# Shaping an antibody interface against HERC1

The target is a HERC1 protein from an unclassified Symbiodinium, and the sequence used here may represent a single domain.

Target sequence: MSMPVWCDKDLTIGARGTYRLNSDGTVVRDSEPSGDEDLHLKDDGTGLEEDPVKTTSIRHEGTWQALEEEGKVSVNFRTTIRTKSDGQTVSEGTNMFETLQWRGDAFED

The site consists mostly of β-strands, with adjoining loops and a little helix. The binder is an antibody Fv, comprising the variable domains of a heavy chain (HC) and a light chain (LC).

Starting design: VH: EVQLVESGGGLVKPGGSLKLSCAASGFRVRLRFLSWVRQTPEKRLEWVAMIVPIDDNAYYPDSVKGRFTISRDNAKNTLYLQMSSLRSEDTAMYYCARLNDWNALEYWGQGTLVTVSS VL: DIQMTQSPASQSASLGESVTITCLASQTIGNYLAWYQQKPGKSPQLLIYAASNLQDGVPSRFSGSGSGTKFSFKISSLQAEDFVSYYCQQVFLIPFTFGGGTKLEIK

A model of the two together, with the target as the first chain:
Amino acid sequence: MSMPVWCDKDLTIGARGTYRLNSDGTVVRDSEPSGDEDLHLKDDGTGLEEDPVKTTSIRHEGTWQALEEEGKVSVNFRTTIRTKSDGQTVSEGTNMFETLQWRGDAFED
Amino acid sequence: EVQLVESGGGLVKPGGSLKLSCAASGFRVRLRFLSWVRQTPEKRLEWVAMIVPIDDNAYYPDSVKGRFTISRDNAKNTLYLQMSSLRSEDTAMYYCARLNDWNALEYWGQGTLVTVSS
Amino acid sequence: DIQMTQSPASQSASLGESVTITCLASQTIGNYLAWYQQKPGKSPQLLIYAASNLQDGVPSRFSGSGSGTKFSFKISSLQAEDFVSYYCQQVFLIPFTFGGGTKLEIK
Repeated sequence: MSMPVWCDKDLTIGARGTYRLNSDGTVVRDSEPSGDEDLHLKDDGTGLEEDPVKTTSIRHEGTWQALEEEGKVSVNFRTTIRTKSDGQTVSEGTNMFETLQWRGDAFED
Repeated sequence: EVQLVESGGGLVKPGGSLKLSCAASGFRVRLRFLSWVRQTPEKRLEWVAMIVPIDDNAYYPDSVKGRFTISRDNAKNTLYLQMSSLRSEDTAMYYCARLNDWNALEYWGQGTLVTVSS
Repeated sequence: DIQMTQSPASQSASLGESVTITCLASQTIGNYLAWYQQKPGKSPQLLIYAASNLQDGVPSRFSGSGSGTKFSFKISSLQAEDFVSYYCQQVFLIPFTFGGGTKLEIK
């Protein structure tokens, strides 16, 4: 057996979303929008304004790496893909880093 | 008893180079996210570099990209910041720090002062 | 880049009072928000991570709340040693940006 138990299956980690850690070292996470991603700080700093076209789904794509005997996985999400209520998708480069703790049968939230 | 101890700061002229060291104890530098953070004379904090566990991939803000290089020596358990093409705005106290699982800087060294002046 | 707007820049208060410091992110950062304390002549120290989790060894009079774009940090029952500087930092996306800081002064 050479594959970690978390590979090549869908794993939901609380509100973070559903992860798929592939055996080739890639990872995808699908998340439910909270609504906050459609808010931006006004240019004058006086509050937030709302994007009129809402985000309906969020996908993050990146790579993962096992951290030896610590029972942890480091994740670097490099691409964020948002689907909008009008059906359009927006893809942007990001660098979002996570460390996930394995608890023998699930990742900690 | 995690400890981080920076050294190598000093006075350098604009355009010069300097290499900072951060000696770590109580953990292995290979296994953690580590960052350099600087504090300007105006007390503003600025993140300036991060190195990832294992693979040594490194990340920088645009203000220092191409001029600063973070690296580590796993055998010496030491983190480095190579700085080049230094400018007066690089004058700051430089700290090394270790990230926790939520990317917060859970341990900081005492800092080493870099002054860039003619 | 994500801007962190920290307010107020300075605050006066008396021993035993409570204070609240606010950070506003220019876009969502989830709960990837840290709060630090810095005493004069010392390095910063982590107080709160993940918006609301107390770092080990930090007194319970410190607390944090919020998610997304608006975050609050509260000190209840101010002690003499609390009249120092505080910073927030988003750690959601690089570059990891800090708020401008808040200096807490005794009346």

Binder residues carry the prefix HC or LC, and unprefixed residues belong to the target. Numbering is sequential along each chain. Every structure and outcome described here comes from computation, not from experiment. Each trial modifies the best design so far, called the baseline, and is compared with it.

## Around Phe97 and Arg78

Trial 1 changes HC arginine 32 to lysine and HC asparagine 103 to tyrosine. The variant ranks far worse, and no reliable pose emerges. In the baseline, HC Arg32 lies near the similarly charged Lys72, while HC Asn103 hydrogen-bonds to the backbone of Phe97. Lysine preserves the charge, so replacing a compact amide with a bulky ring seems the likelier problem, although the effects are not separated.

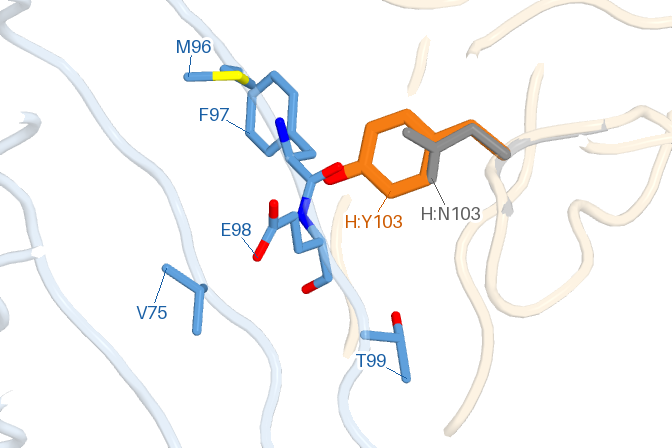
HC asparagine 103 (gray) to tyrosine (orange), overlaid on the baseline pose, with target residues including Met96, Phe97 and Glu98 in blue. Each close-up shows one of several predicted models, with close polar atoms joined by dashes; the description keeps to bonds found in a majority of the models.

Trial 2 changes HC asparagine 57 to glutamate and LC isoleucine 94 to threonine. This is a predicted gain, and both substitutions enter the baseline. HC Asn57, in CDR-H2, only grazes Arg78, whereas the longer, negatively charged glutamate forms a salt bridge with it, a plausible source of the gain. LC Thr94 stays against Phe97 but gives up packing with Asn95. Elsewhere, HC Arg30 gains a salt bridge to Glu69, and HC Trp102 leaves Arg16.

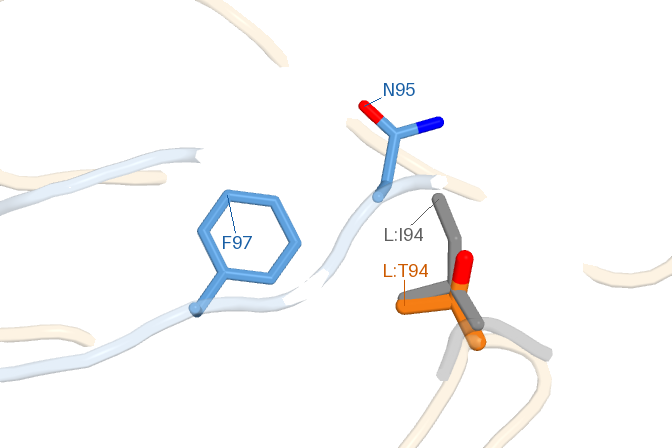
LC isoleucine 94 to threonine, beside Asn95 and Phe97.

## The strands bearing Lys72 and Phe97

Trial 3 changes HC aspartate 101 to isoleucine and LC leucine 93 to valine. The pair is inferior by the score and is set aside. In CDR-H3, isoleucine still touches Thr99 but cannot reproduce the aspartate's salt bridge to Lys72. In CDR-L3, the shorter valine reaches Met96 but no longer Thr94. HC Arg32 also loses its bridge to Glu70, and HC Arg30 switches from Glu69 to Glu68. Poorer charge pairing and packing may both contribute.

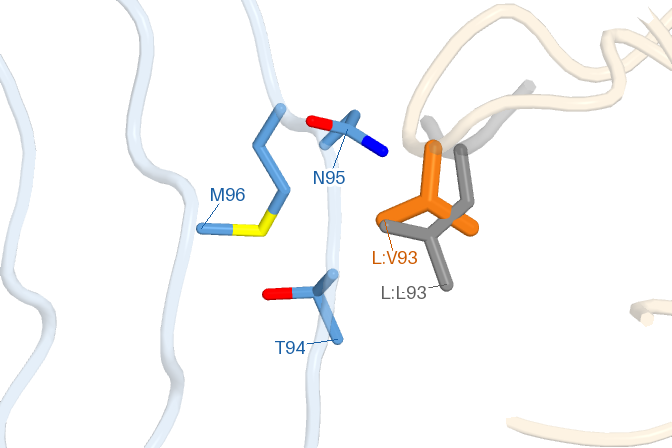
LC leucine 93 to valine, with Thr94, Asn95 and Met96.

Trial 4 changes HC phenylalanine 33 to aspartate and HC asparagine 103 to leucine. A large predicted loss follows, along with a different pose. HC Asp33 hydrogen-bonds to Asn95 instead of lying against Phe97, and HC Leu103 touches Arg78 and Phe97 without the former backbone hydrogen bond. The new contacts apparently compensate poorly for the original fit around Phe97.

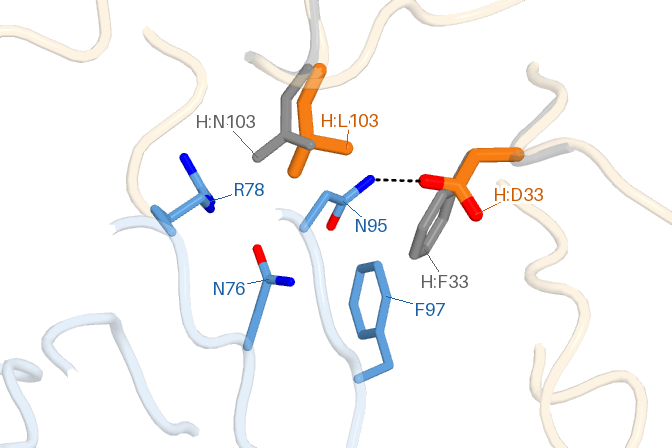
HC asparagine 103 to leucine and HC phenylalanine 33 to aspartate, near Arg78, Asn95 and Phe97, with the baseline overlaid on the new pose.

Trial 5 combines HC proline 53 to isoleucine, HC aspartate 101 to glycine and LC leucine 93 to phenylalanine. It greatly underperforms in silico and cannot be placed confidently on the target. The substitutions remove a rigid proline beside Leu67, delete the charge partner of Lys72 and add bulk near Thr94 and Met96. Greater loop flexibility may contribute, but there are no dependable new contacts to examine.

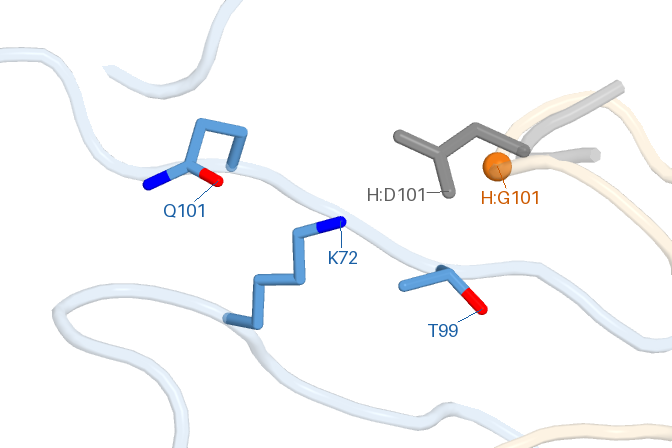
HC aspartate 101 to glycine, with Lys72, Thr99 and Gln101.

Trial 6 changes HC phenylalanine 33 to lysine and HC aspartate 101 to serine. The result is far inferior by the score, with an uncertain pose. Lysine puts a charge where an aromatic ring meets Phe97, and neutral serine cannot form a salt bridge with Lys72. Either could be costly.

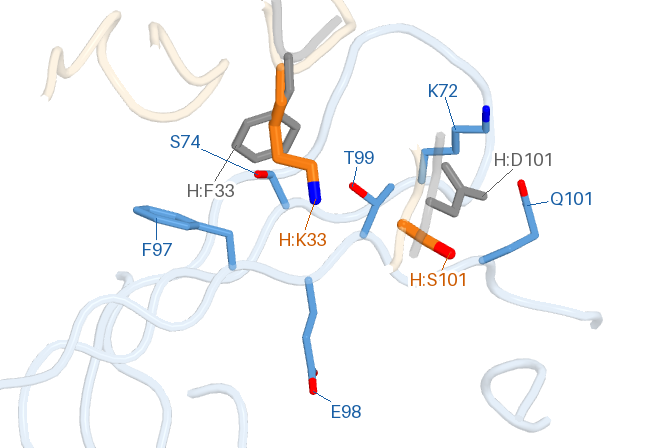
HC aspartate 101 to serine and HC phenylalanine 33 to lysine, near Lys72, Ser74, Phe97 and Thr99.

## The surface facing CDR-H1 and CDR-H2

Trial 7, still built on the design from trial 2, changes HC arginine 30 to tryptophan and HC proline 53 to leucine. It ranks worse. Tryptophan gives up the salt bridge to Glu69 and finds no stable partner. Leucine retains the proline's contact with Leu67, but neighboring HC Ile54 loses its own, suggesting a disturbed loop fit.

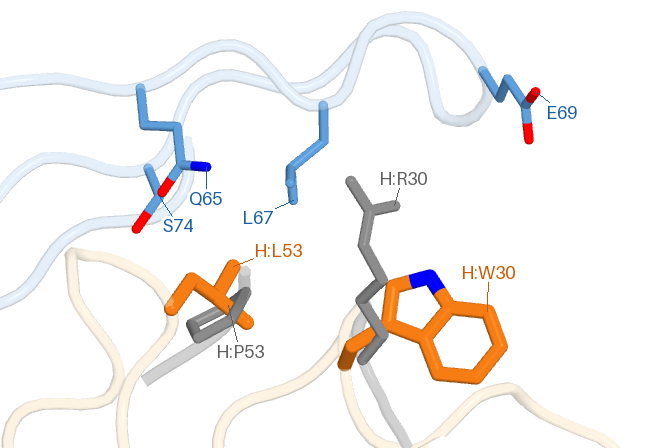
HC proline 53 to leucine and HC arginine 30 to tryptophan, with Gln65, Leu67 and Glu69.

Trial 8 changes HC proline 53 to phenylalanine and HC tyrosine 59 to arginine. The predicted loss is large, and the complex has no dependable model. In the baseline, HC Tyr59 hydrogen-bonds to Asn76 and rests against Asn95 and Phe97. Arginine removes that ring and may be repelled by Arg78, while phenylalanine may crowd Leu67.

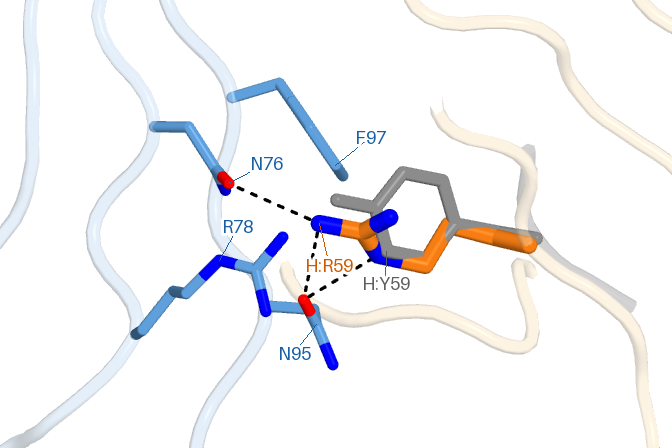
HC tyrosine 59 to arginine, among Asn76, Arg78, Asn95 and Phe97.

Trial 9 changes HC arginine 32 to tyrosine and HC phenylalanine 33 to asparagine. This variant ranks far worse and yields no trustworthy pose. Although HC Arg32 lies near Lys72, it also forms a salt bridge with Glu70, which tyrosine cannot do. The small, polar asparagine is probably a poor replacement for a ring against Phe97.

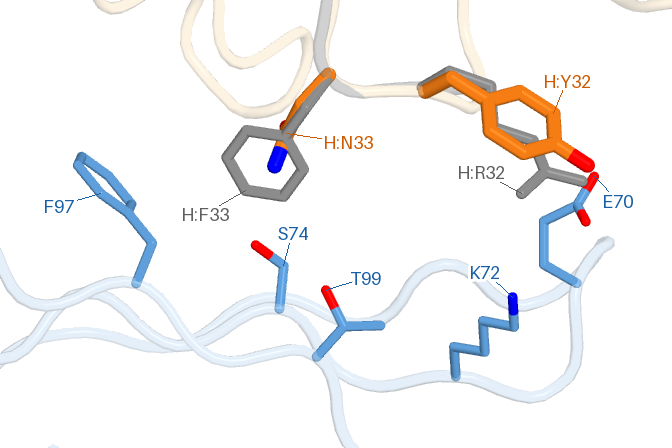
HC phenylalanine 33 to asparagine and HC arginine 32 to tyrosine, overlaid on the baseline pose near Glu70, Lys72 and Phe97.

Trial 10 changes HC tyrosine 59 to phenylalanine and LC leucine 93 to glutamine. The variant outperforms the baseline in silico and replaces it. Removing the hydroxyl eliminates the hydrogen bond to Asn76 but preserves packing with Asn95 and Phe97, suggesting that the ring matters more. LC Gln93 touches Thr94 but not Met96, and LC Tyr32 gains a hydrogen bond to Glu98. These contacts do not clearly explain the gain.

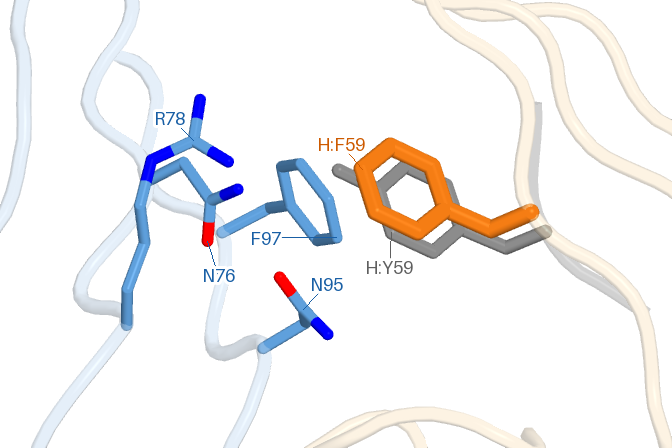
HC tyrosine 59 to phenylalanine, among Asn76, Arg78, Asn95 and Phe97.

## From Leu67 across to Thr99

Trial 11 changes HC isoleucine 54 to arginine and HC aspartate 101 to phenylalanine. The ranking is essentially unchanged, so the baseline stands. Where isoleucine touches Gln65 and Leu67, arginine lies along Leu67 and Glu68 and hydrogen-bonds to the Ala66 backbone. Phenylalanine exchanges the Lys72 salt bridge for packing against Glu69 and Lys72, while retaining Thr99.

Elsewhere, HC Leu31 gains contact with Glu68, HC Arg32 leaves both Glu70 and Lys72, and LC Gln93 leaves Thr94. Gains and losses appear to cancel, so the Lys72 bridge is dispensable in at least this setting.

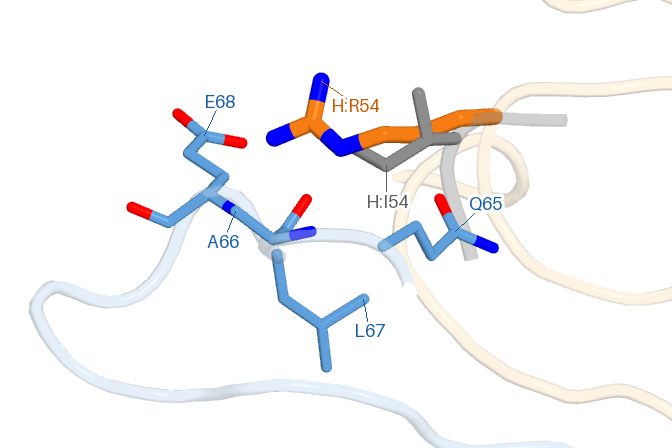
HC isoleucine 54 to arginine, beside Gln65, Ala66, Leu67 and Glu68.

Trial 12 changes HC phenylalanine 33 to glutamate and HC tryptophan 102 to glutamate. It is far inferior by the score, and its placement is unresolved. In the current baseline, HC Phe33 meets Ser74 and Phe97, and HC Trp102 rests on Arg16. Glutamate could in principle pair with that arginine, but losing aromatic surface and burying charge probably cost more.

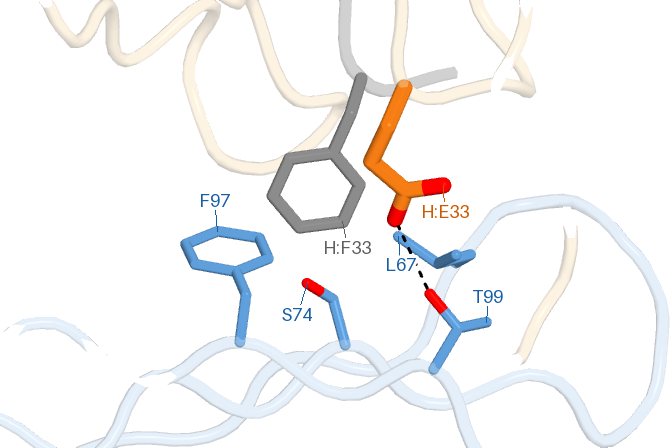
HC phenylalanine 33 to glutamate, with Leu67, Ser74, Phe97 and Thr99.

Trial 13 combines HC arginine 30 to glycine, HC isoleucine 54 to phenylalanine and HC phenylalanine 59 to tyrosine. The combination underperforms in silico. Glycine loses the Glu69 salt bridge, while HC Phe54 keeps contact with Gln65 and Leu67. HC Tyr59 retains its packing and hydrogen-bonds to Asn76 and Arg78, and further bonds join HC Asp55 to Gln65 and LC Tyr32 to Arg16. Added hydrogen bonds thus do not guarantee improvement, and here the lost charge pair may outweigh them.

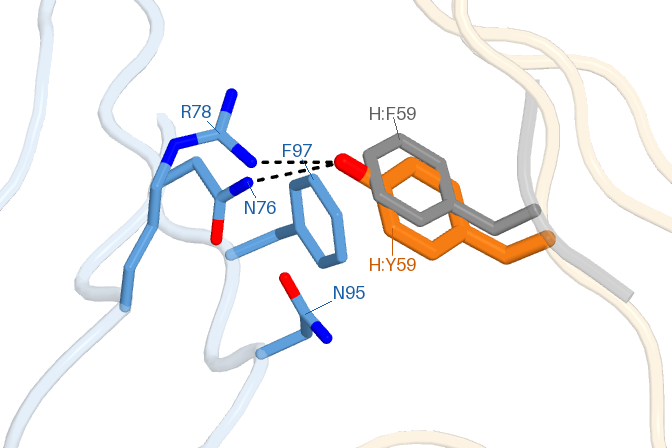
HC phenylalanine 59 to tyrosine, among Asn76, Arg78, Asn95 and Phe97.

## CDR-H1 and the light-chain loops

Trial 14 combines HC phenylalanine 33 to valine, HC aspartate 101 to tryptophan and LC tyrosine 32 to tryptophan. It ranks far worse, without a credible pose. Valine is hydrophobic but may be too short to reach Phe97. The bulky tryptophans also replace the polar partners of Lys72 and Glu98, so no single cause can be assigned.

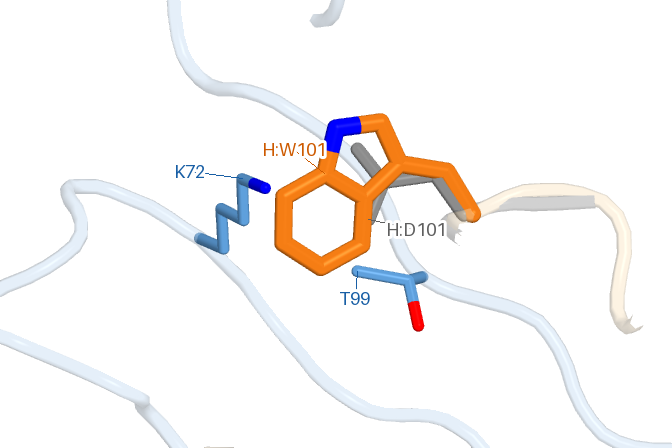
HC aspartate 101 to tryptophan, overlaid on the baseline pose beside Lys72 and Thr99.

Trial 15 combines HC leucine 31 to asparagine, LC phenylalanine 92 to tyrosine and LC phenylalanine 96 to tyrosine. The variant is superior by the score and becomes the baseline. Asparagine preserves packing with Glu69 and Glu70 and adds a hydrogen bond to Glu69, plausibly suiting this acidic helix better than leucine does. The LC rings behave as before, with LC Tyr92 against Met96 and LC Tyr96 just brushing Phe97. The gain comes despite lost contacts between HC Ile54 and Leu67, LC Tyr32 and Glu98, and LC Gln93 and Thr94.

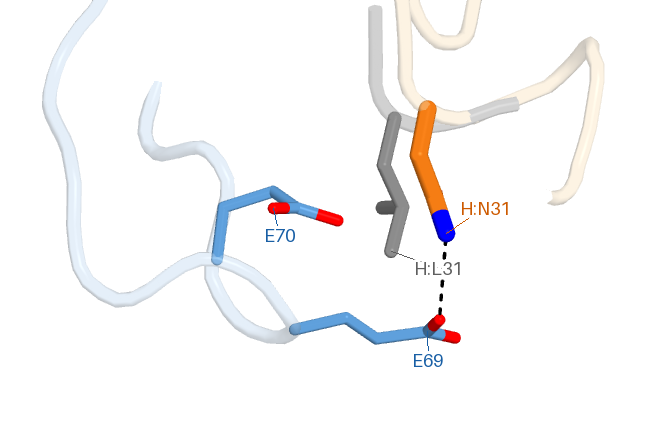
HC leucine 31 to asparagine, beside Glu69 and Glu70.

## The interface as a whole

The best design carries the substitutions from trials 2, 10 and 15. It ranks far better than the starting design, and its interface is predicted with confidence.

Final design: VH: EVQLVESGGGLVKPGGSLKLSCAASGFRVRNRFLSWVRQTPEKRLEWVAMIVPIDDEAFYPDSVKGRFTISRDNAKNTLYLQMSSLRSEDTAMYYCARLNDWNALEYWGQGTLVTVSS VL: DIQMTQSPASQSASLGESVTITCLASQTIGNYLAWYQQKPGKSPQLLIYAASNLQDGVPSRFSGSGSGTKFSFKISSLQAEDFVSYYCQQVYQTPYTFGGGTKLEIK

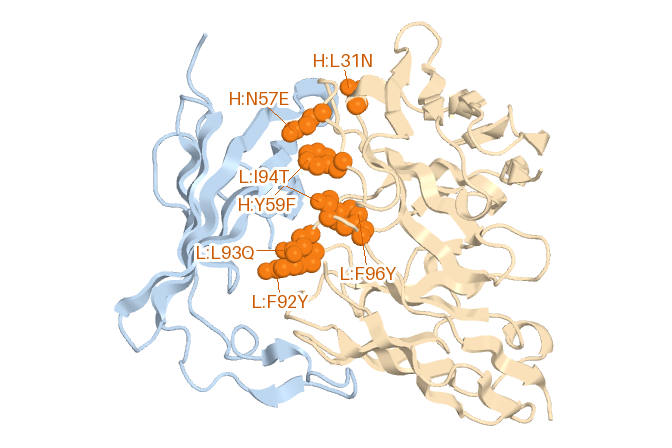
The final complex, with the target in pale blue, the binder in pale orange and side chains that differ from the start as orange spheres.

The predictions favor a largely hydrophobic enclosure for Phe97, built from HC Phe33, HC Met50, HC Val52 and HC Phe59. LC Thr94 adds packing, and the compact amide of HC Asn103 bonds to the Phe97 backbone. Nearby, HC Pro53 meets Leu67, and an aromatic ring at LC position 92 meets Met96.

Around this center, they favor complementary polar groups: HC Glu57 for Arg78, and HC Asn31 and HC Arg32 for Glu69 and Glu70. HC Asp101 suits Lys72, although phenylalanine is tolerated there alongside HC Arg54. Arginine also appears preferable at HC position 30, even though its salt bridge is absent from the final model.

The predictions disfavor replacing HC Phe33 with small or charged residues, enlarging HC Pro53 or HC Asn103, and removing charge pairs without compensation. Because every trial combines substitutions, these preferences remain inferences about individual positions.